Side-chain replacements in an antibody against a Spo0A homolog

An aspartate at the start of a helix stood out in the binding site, surrounded by charged side chains from the antibody's light chain. It belonged to the target, a stage 0 sporulation protein A homolog from Eubacteriales. All structures and binding effects described here came from computation, with nothing measured.

Target sequence: MKRILIVDDSPDFLDALSYILKKHYEVTTAGGVAEAKAGLLTSAFDVICSDYYMADGTGLDLLEFCKQEKISVSFILMSATWEQHIVIEAKLYGAVFVEKTDSDLLSVIRENAD

Starting antibody Fv: VH: QVQLVQSGAEVKKPGASVKVSCKASGYHFIMDNMHWVRQAPGQGLEWMGYIKGLDGHAEYNQKFKDRVTMTRDTSTSTVYMELSSLRSEDTAVYYCARDNVLEPEGYYWGQGTLVTVSS VL: DVVMTQSPLSLPVTLGQPASISCRSSQSLVRRFGLNELHWFQQRPGQSPRRLIYKASNRDSGVPDRFSGSGSGTDFTLKISRVEAEDVGVYYCSQSLQKPTTFGGGTKVEIK

Residues were numbered sequentially along each chain, without an antibody numbering scheme. Each design was compared with the reference, the best antibody up to that point, beginning with the starting Fv.

The first design carried heavy-chain Lys52→Phe/Pro104→Leu. Lys52, in CDR-H2, had formed a salt bridge with target Glu99 and hydrogen bonds to Thr101 and the Ala80 backbone, while Pro104, in CDR-H3, had grazed Leu106. In this binder, the pair was predicted to boost binding, and the design became the reference. Phe52 lay against target Lys100 and Thr101, Leu104 met Ser103, and neighboring contacts shifted. The added packing may have outweighed the lost polar bonds, which must compete with water.

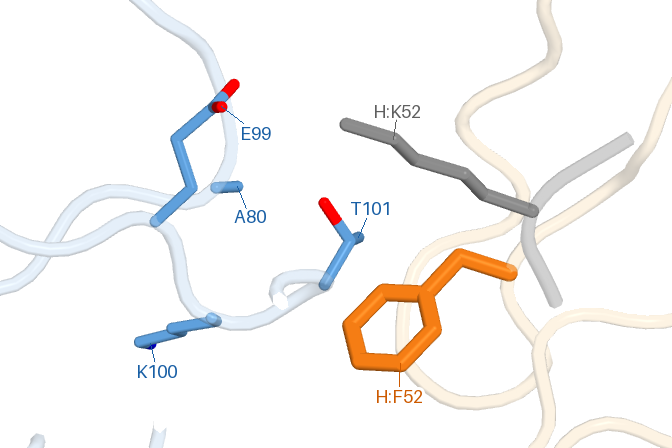
Heavy-chain Lys52→Phe beside target Ala80, Glu99, Lys100 and Thr101, with the old side chain gray, the new one orange and target residues blue. Throughout, dashed lines are the polar contacts of just the one model drawn; the text counts only contacts that most of the models share.

Next came heavy-chain Phe52→Leu with light-chain Arg31→Asp. Phe52 had rested on target Lys100 and Thr101, and Arg31, in CDR-L1, had formed salt bridges with Asp102 and Asp104. Placed in the reference, these replacements shifted predicted binding very unfavorably. No reliable bound arrangement emerged. An acid facing the aspartates was probably repelled, although losing the aromatic ring could also have mattered.

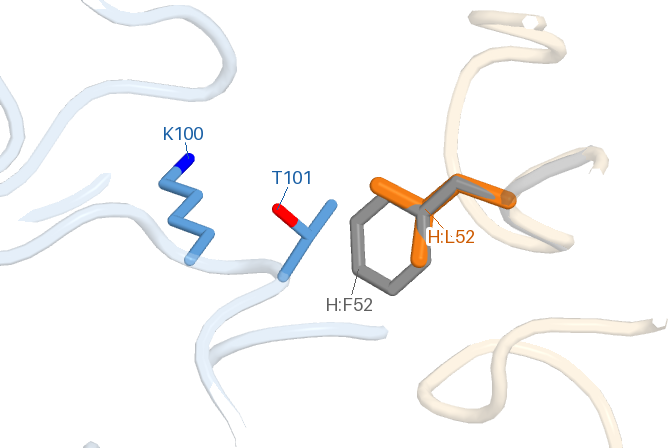
Heavy-chain Phe52→Leu, laid onto the earlier design's pose, near target Lys100 and Thr101.

Heavy-chain Ile30→Leu/Leu102→Phe altered a contact with target Asp12 and a CDR-H3 residue nestled among Ala16, Leu17, Ile20 and Leu106. The change sharply decreased predicted affinity. Both new residues kept the same partners, and only the packing of light-chain Arg32 against target Asp104 disappeared. The contacts did little to explain so large a drop, though a rigid ring may have fitted the hydrophobic patch poorly.

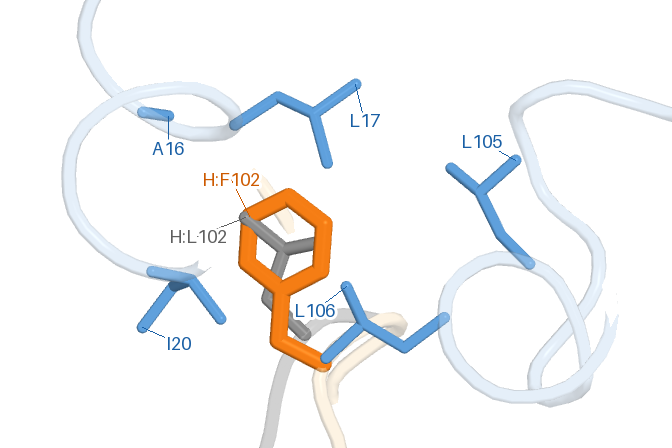
Heavy-chain Leu102→Phe among target Ala16, Leu17, Ile20, Leu105 and Leu106.

Light-chain Arg31→Glu/Arg32→Asp replaced arginines that had both paired with target Asp102 and Asp104, with Arg32 also touching Val108. The variant was expected to leave the antibody far less able to bind. The complex could not be modelled with confidence, most likely because charge attraction had turned into repulsion.

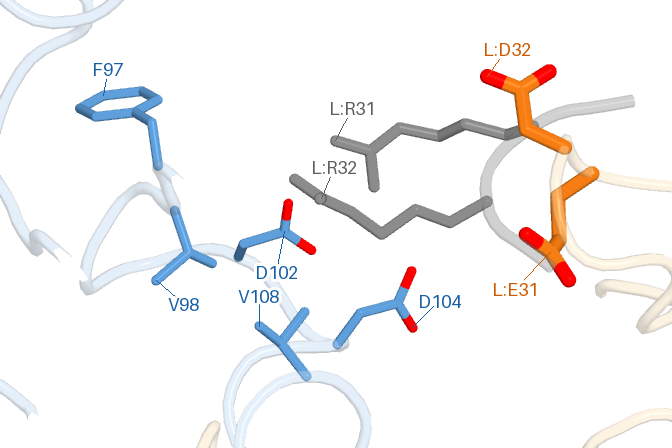
Light-chain Arg31→Glu/Arg32→Asp near target Phe97, Val98, Asp102, Asp104 and Val108.

Another design joined heavy-chain His57→Thr, at a contact with target Thr81, to light-chain Arg31→Tyr, facing the aspartates. Together they reduced computed binding. Thr57 only brushed target Ala80 and Thr81, Tyr31 hydrogen-bonded to Asp102, and light-chain Arg32 lost its salt bridge to Asp104. A neutral hydroxyl seemed an incomplete substitute for a positive charge, though the looser heavy-chain contact may have contributed.

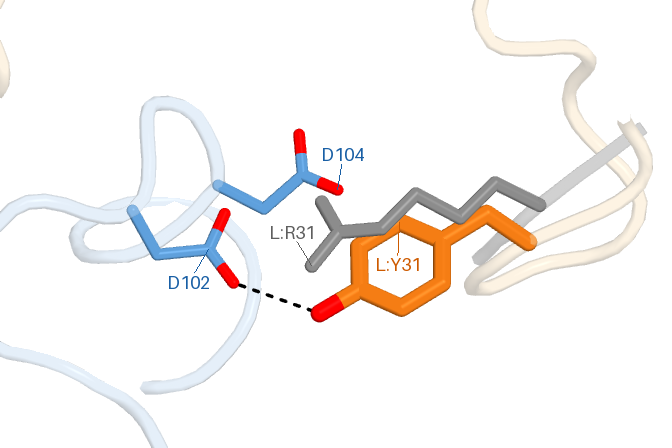
Light-chain Arg31→Tyr beside target Asp102 and Asp104.

Heavy-chain Asp99→Glu/Leu104→Pro lengthened a CDR-H3 residue that had no steady target contact and restored proline where leucine had touched target Ser103. In the reference, this shifted predicted binding favorably, and both replacements were carried forward. Glu99 just reached target Ser103, while Pro104 made no lasting contact. These contacts did not account for the gain, which may have involved the loop's shape.

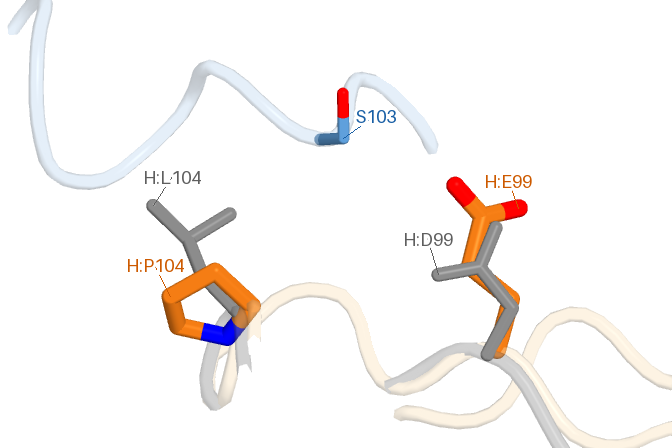
Heavy-chain Asp99→Glu/Leu104→Pro near target Ser103.

Heavy-chain Phe52→Leu/Leu102→Lys changed the ring lying on target Lys100 and Thr101 and the leucine touching Ala16, Leu17 and Ile20. Modelled affinity decreased steeply, and no dependable pose was found. Burying a charge in a hydrophobic patch is usually costly, but Leu52 had now appeared in both this and an earlier design with no clear pose, so it remained a suspect too.

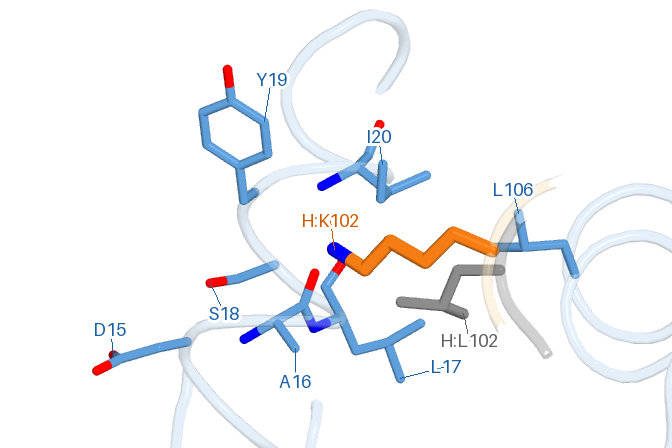
Heavy-chain Leu102→Lys, laid onto the earlier design's pose, near target Ala16, Leu17, Ile20 and Leu106.

Heavy-chain Met31→Phe/Asp55→Met was combined with light-chain Arg31→Tyr/Phe33→His. Met31, in CDR-H1, had touched target Phe13 and Ala16, and Asp55 had skimmed Ala80. Arg31 had paired with the aspartates, and Phe33 had covered target Ser107, Val108 and Glu111. This variant was predicted to be much less able to bind. Its placement was uncertain, perhaps because charge pairing and packing were disturbed at once.

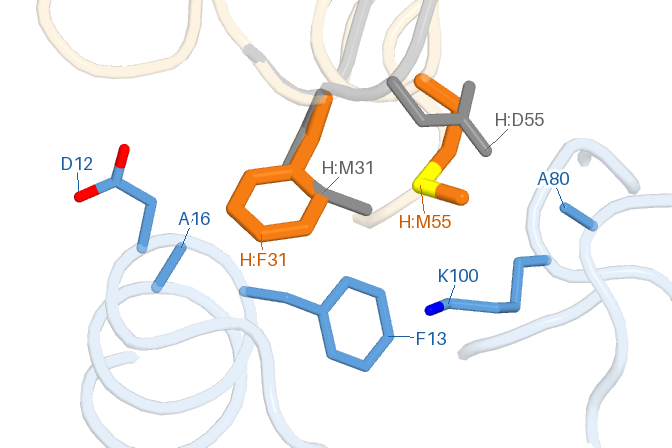
Heavy-chain Met31→Phe/Asp55→Met near target Asp12, Phe13, Ala16, Ala80 and Lys100.

Heavy-chain Asn33→Leu came with light-chain Arg32→Lys. Asn33 had hydrogen-bonded to the backbone of target Thr101, and Arg32 had bridged to Asp102 and Asp104 while leaning on Val108. The pair greatly reduced predicted binding. Leu33 touched Thr101 without a hydrogen bond, and heavy-chain Tyr50 lost its own bond to that residue. Lys32 kept the salt bridge to Asp102 but lost that to Asp104, along with the Val108 contact. Small packing gains nearby apparently could not repay these losses.

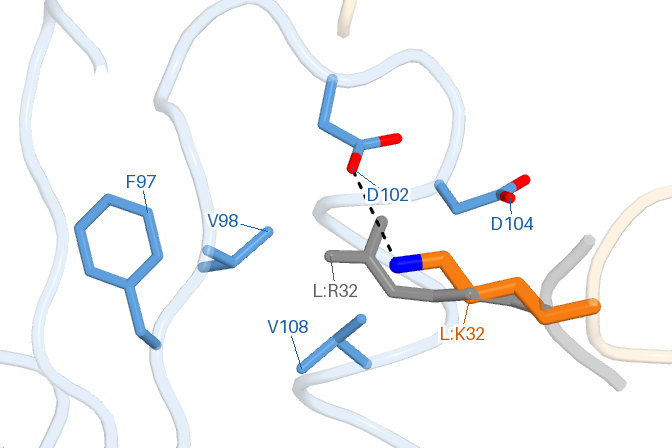
Light-chain Arg32→Lys near target Phe97, Val98, Asp102, Asp104 and Val108.

Heavy-chain Tyr27→Trp/Pro104→Leu was tried with light-chain Arg31→Lys/Leu35→Lys. Of the old residues, only Arg31 had engaged the target steadily, at Asp102 and Asp104. The set shifted computed binding favorably and became the reference. Lys31 preserved the salt bridges, Leu104 regained target Ser103, and light-chain Lys55, in CDR-L2, added a hydrogen bond to that serine. Trp27 and Lys35 made no steady contact, although extra positive charge may have suited the acidic surface. No single replacement could be credited.

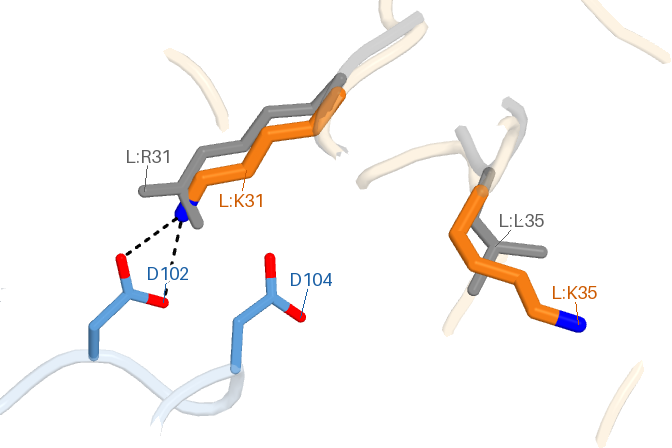
Light-chain Arg31→Lys/Leu35→Lys near target Asp102 and Asp104.

Heavy-chain Met31→Trp/Leu104→His accompanied light-chain Lys31→Arg/Lys55→Arg. Met31 had touched target Phe13, Leu104 had met Ser103, Lys31 had paired with the aspartates, and Lys55 had bonded to Ser103 and Asp104. Predicted affinity fell heavily, with no trustworthy pose. Light-chain Arg31 had served in earlier references, so crowding by tryptophan or the changes around target Ser103 seemed likelier causes.

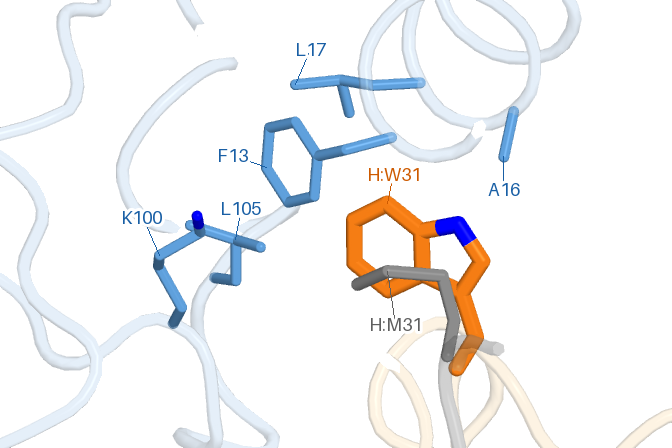
Heavy-chain Met31→Trp near target Phe13, Ala16, Leu17, Lys100 and Leu105.

Heavy-chain Met31→Tyr/Leu54→Trp enlarged residues that had both rested against target Phe13. The variant was expected to be far less able to bind, and it settled into no convincing arrangement. Space beside Phe13 may have been limited, since every design with an aromatic at heavy-chain position 31 lost its pose, though none carried that replacement alone.

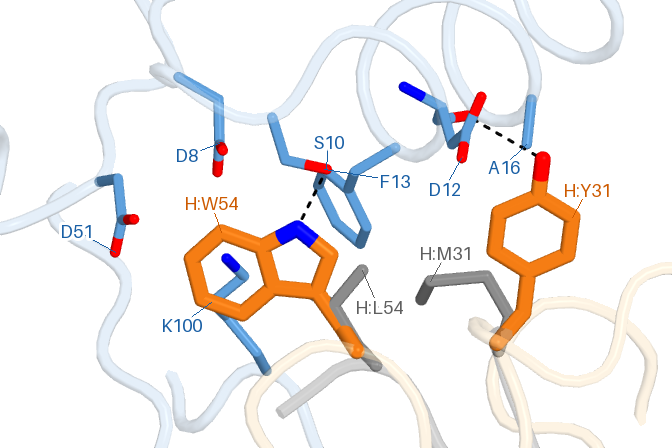
Heavy-chain Met31→Tyr/Leu54→Trp around target Phe13, with Ser10, Asp12, Ala16 and Lys100 nearby.

Light-chain Phe33→Pro/Glu37→Arg replaced the ring covering target Ser107, Val108 and Glu111 and an acid lying close to the like charge of Asp104. In this binder, the pair reduced modelled binding. Arg37 formed salt bridges with target Asp102 and Asp104, and light-chain Lys35 gained one with Glu111, but Pro33 lost hold of the target. The new charge pairs apparently could not offset the missing ring or proline's constraint on the loop.

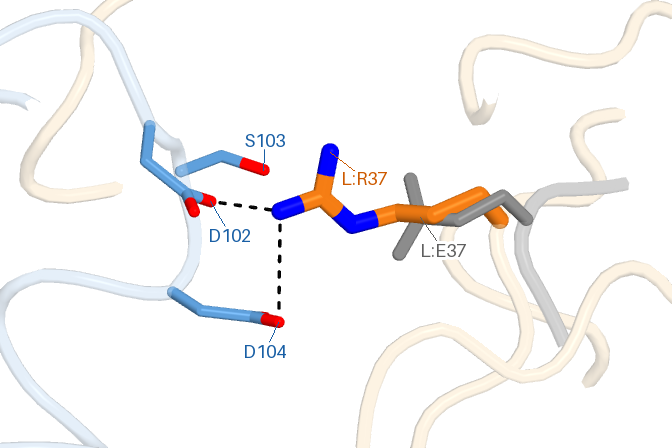
Light-chain Glu37→Arg beside target Asp102, Ser103 and Asp104.

Heavy-chain Leu54→Met with light-chain Glu37→Asp changed a contact with target Phe13 and shortened the acid near Asp104. Placed in the reference, they shifted predicted binding unfavorably. Met54 still touched Phe13, Asp37 stayed clear of the target, and light-chain Lys31 gained packing against Asp104. Nothing in these contacts explained the decline.

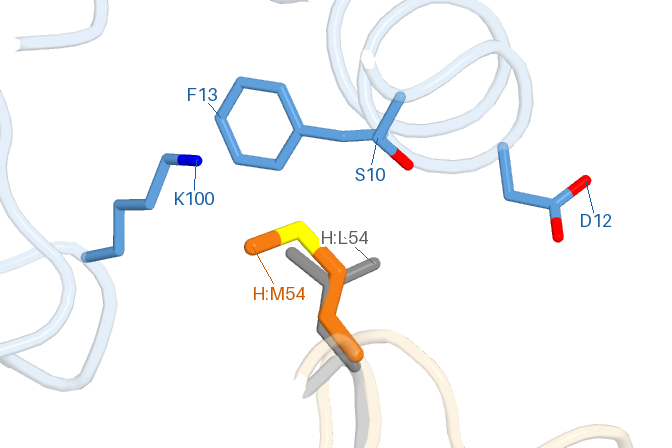
Heavy-chain Leu54→Met near target Ser10, Asp12, Phe13 and Lys100.

The best design overall was therefore the reference carrying heavy-chain Tyr27→Trp/Lys52→Phe/Asp99→Glu/Pro104→Leu and light-chain Arg31→Lys/Leu35→Lys. Its interface was modelled with confidence, and it was predicted to bind far better than the starting antibody.

Final antibody Fv: VH: QVQLVQSGAEVKKPGASVKVSCKASGWHFIMDNMHWVRQAPGQGLEWMGYIFGLDGHAEYNQKFKDRVTMTRDTSTSTVYMELSSLRSEDTAVYYCARENVLELEGYYWGQGTLVTVSS VL: DVVMTQSPLSLPVTLGQPASISCRSSQSLVKRFGKNELHWFQQRPGQSPRRLIYKASNRDSGVPDRFSGSGSGTDFTLKISRVEAEDVGVYYCSQSLQKPTTFGGGTKVEIK

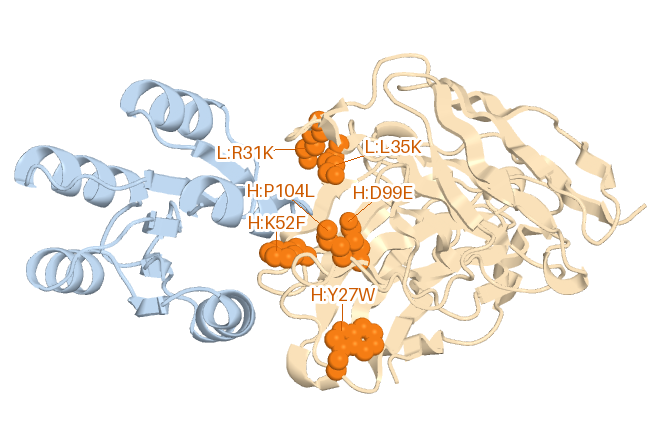
The whole final complex, with the target pale blue, the antibody pale orange and side chains that differ from the start as orange spheres.

The predictions favored positive charge facing target Asp102 and Asp104, supplied by light-chain Lys or Arg at 31, Arg32 and Lys55, with light-chain Phe33 covering target Val108 and its neighbors. Around target Thr101, they favored the hydrogen bonds of heavy-chain Asn33 and Tyr50 and the ring of Phe52. On the hydrophobic surface, they favored moderately sized nonpolar side chains: heavy-chain Met31 and Leu54 against target Phe13, and heavy-chain Leu102 against target Ala16, Leu17, Ile20 and Leu106. Heavy-chain position 104 remained unsettled, since improved designs carried either leucine or proline.

They disfavored acids at light-chain 31 and 32, bulky rings beside target Phe13, a ring or charge at heavy-chain 102, and giving up established packing for extra salt bridges. Because replacements were always made in groups, each of these preferences remained an inference.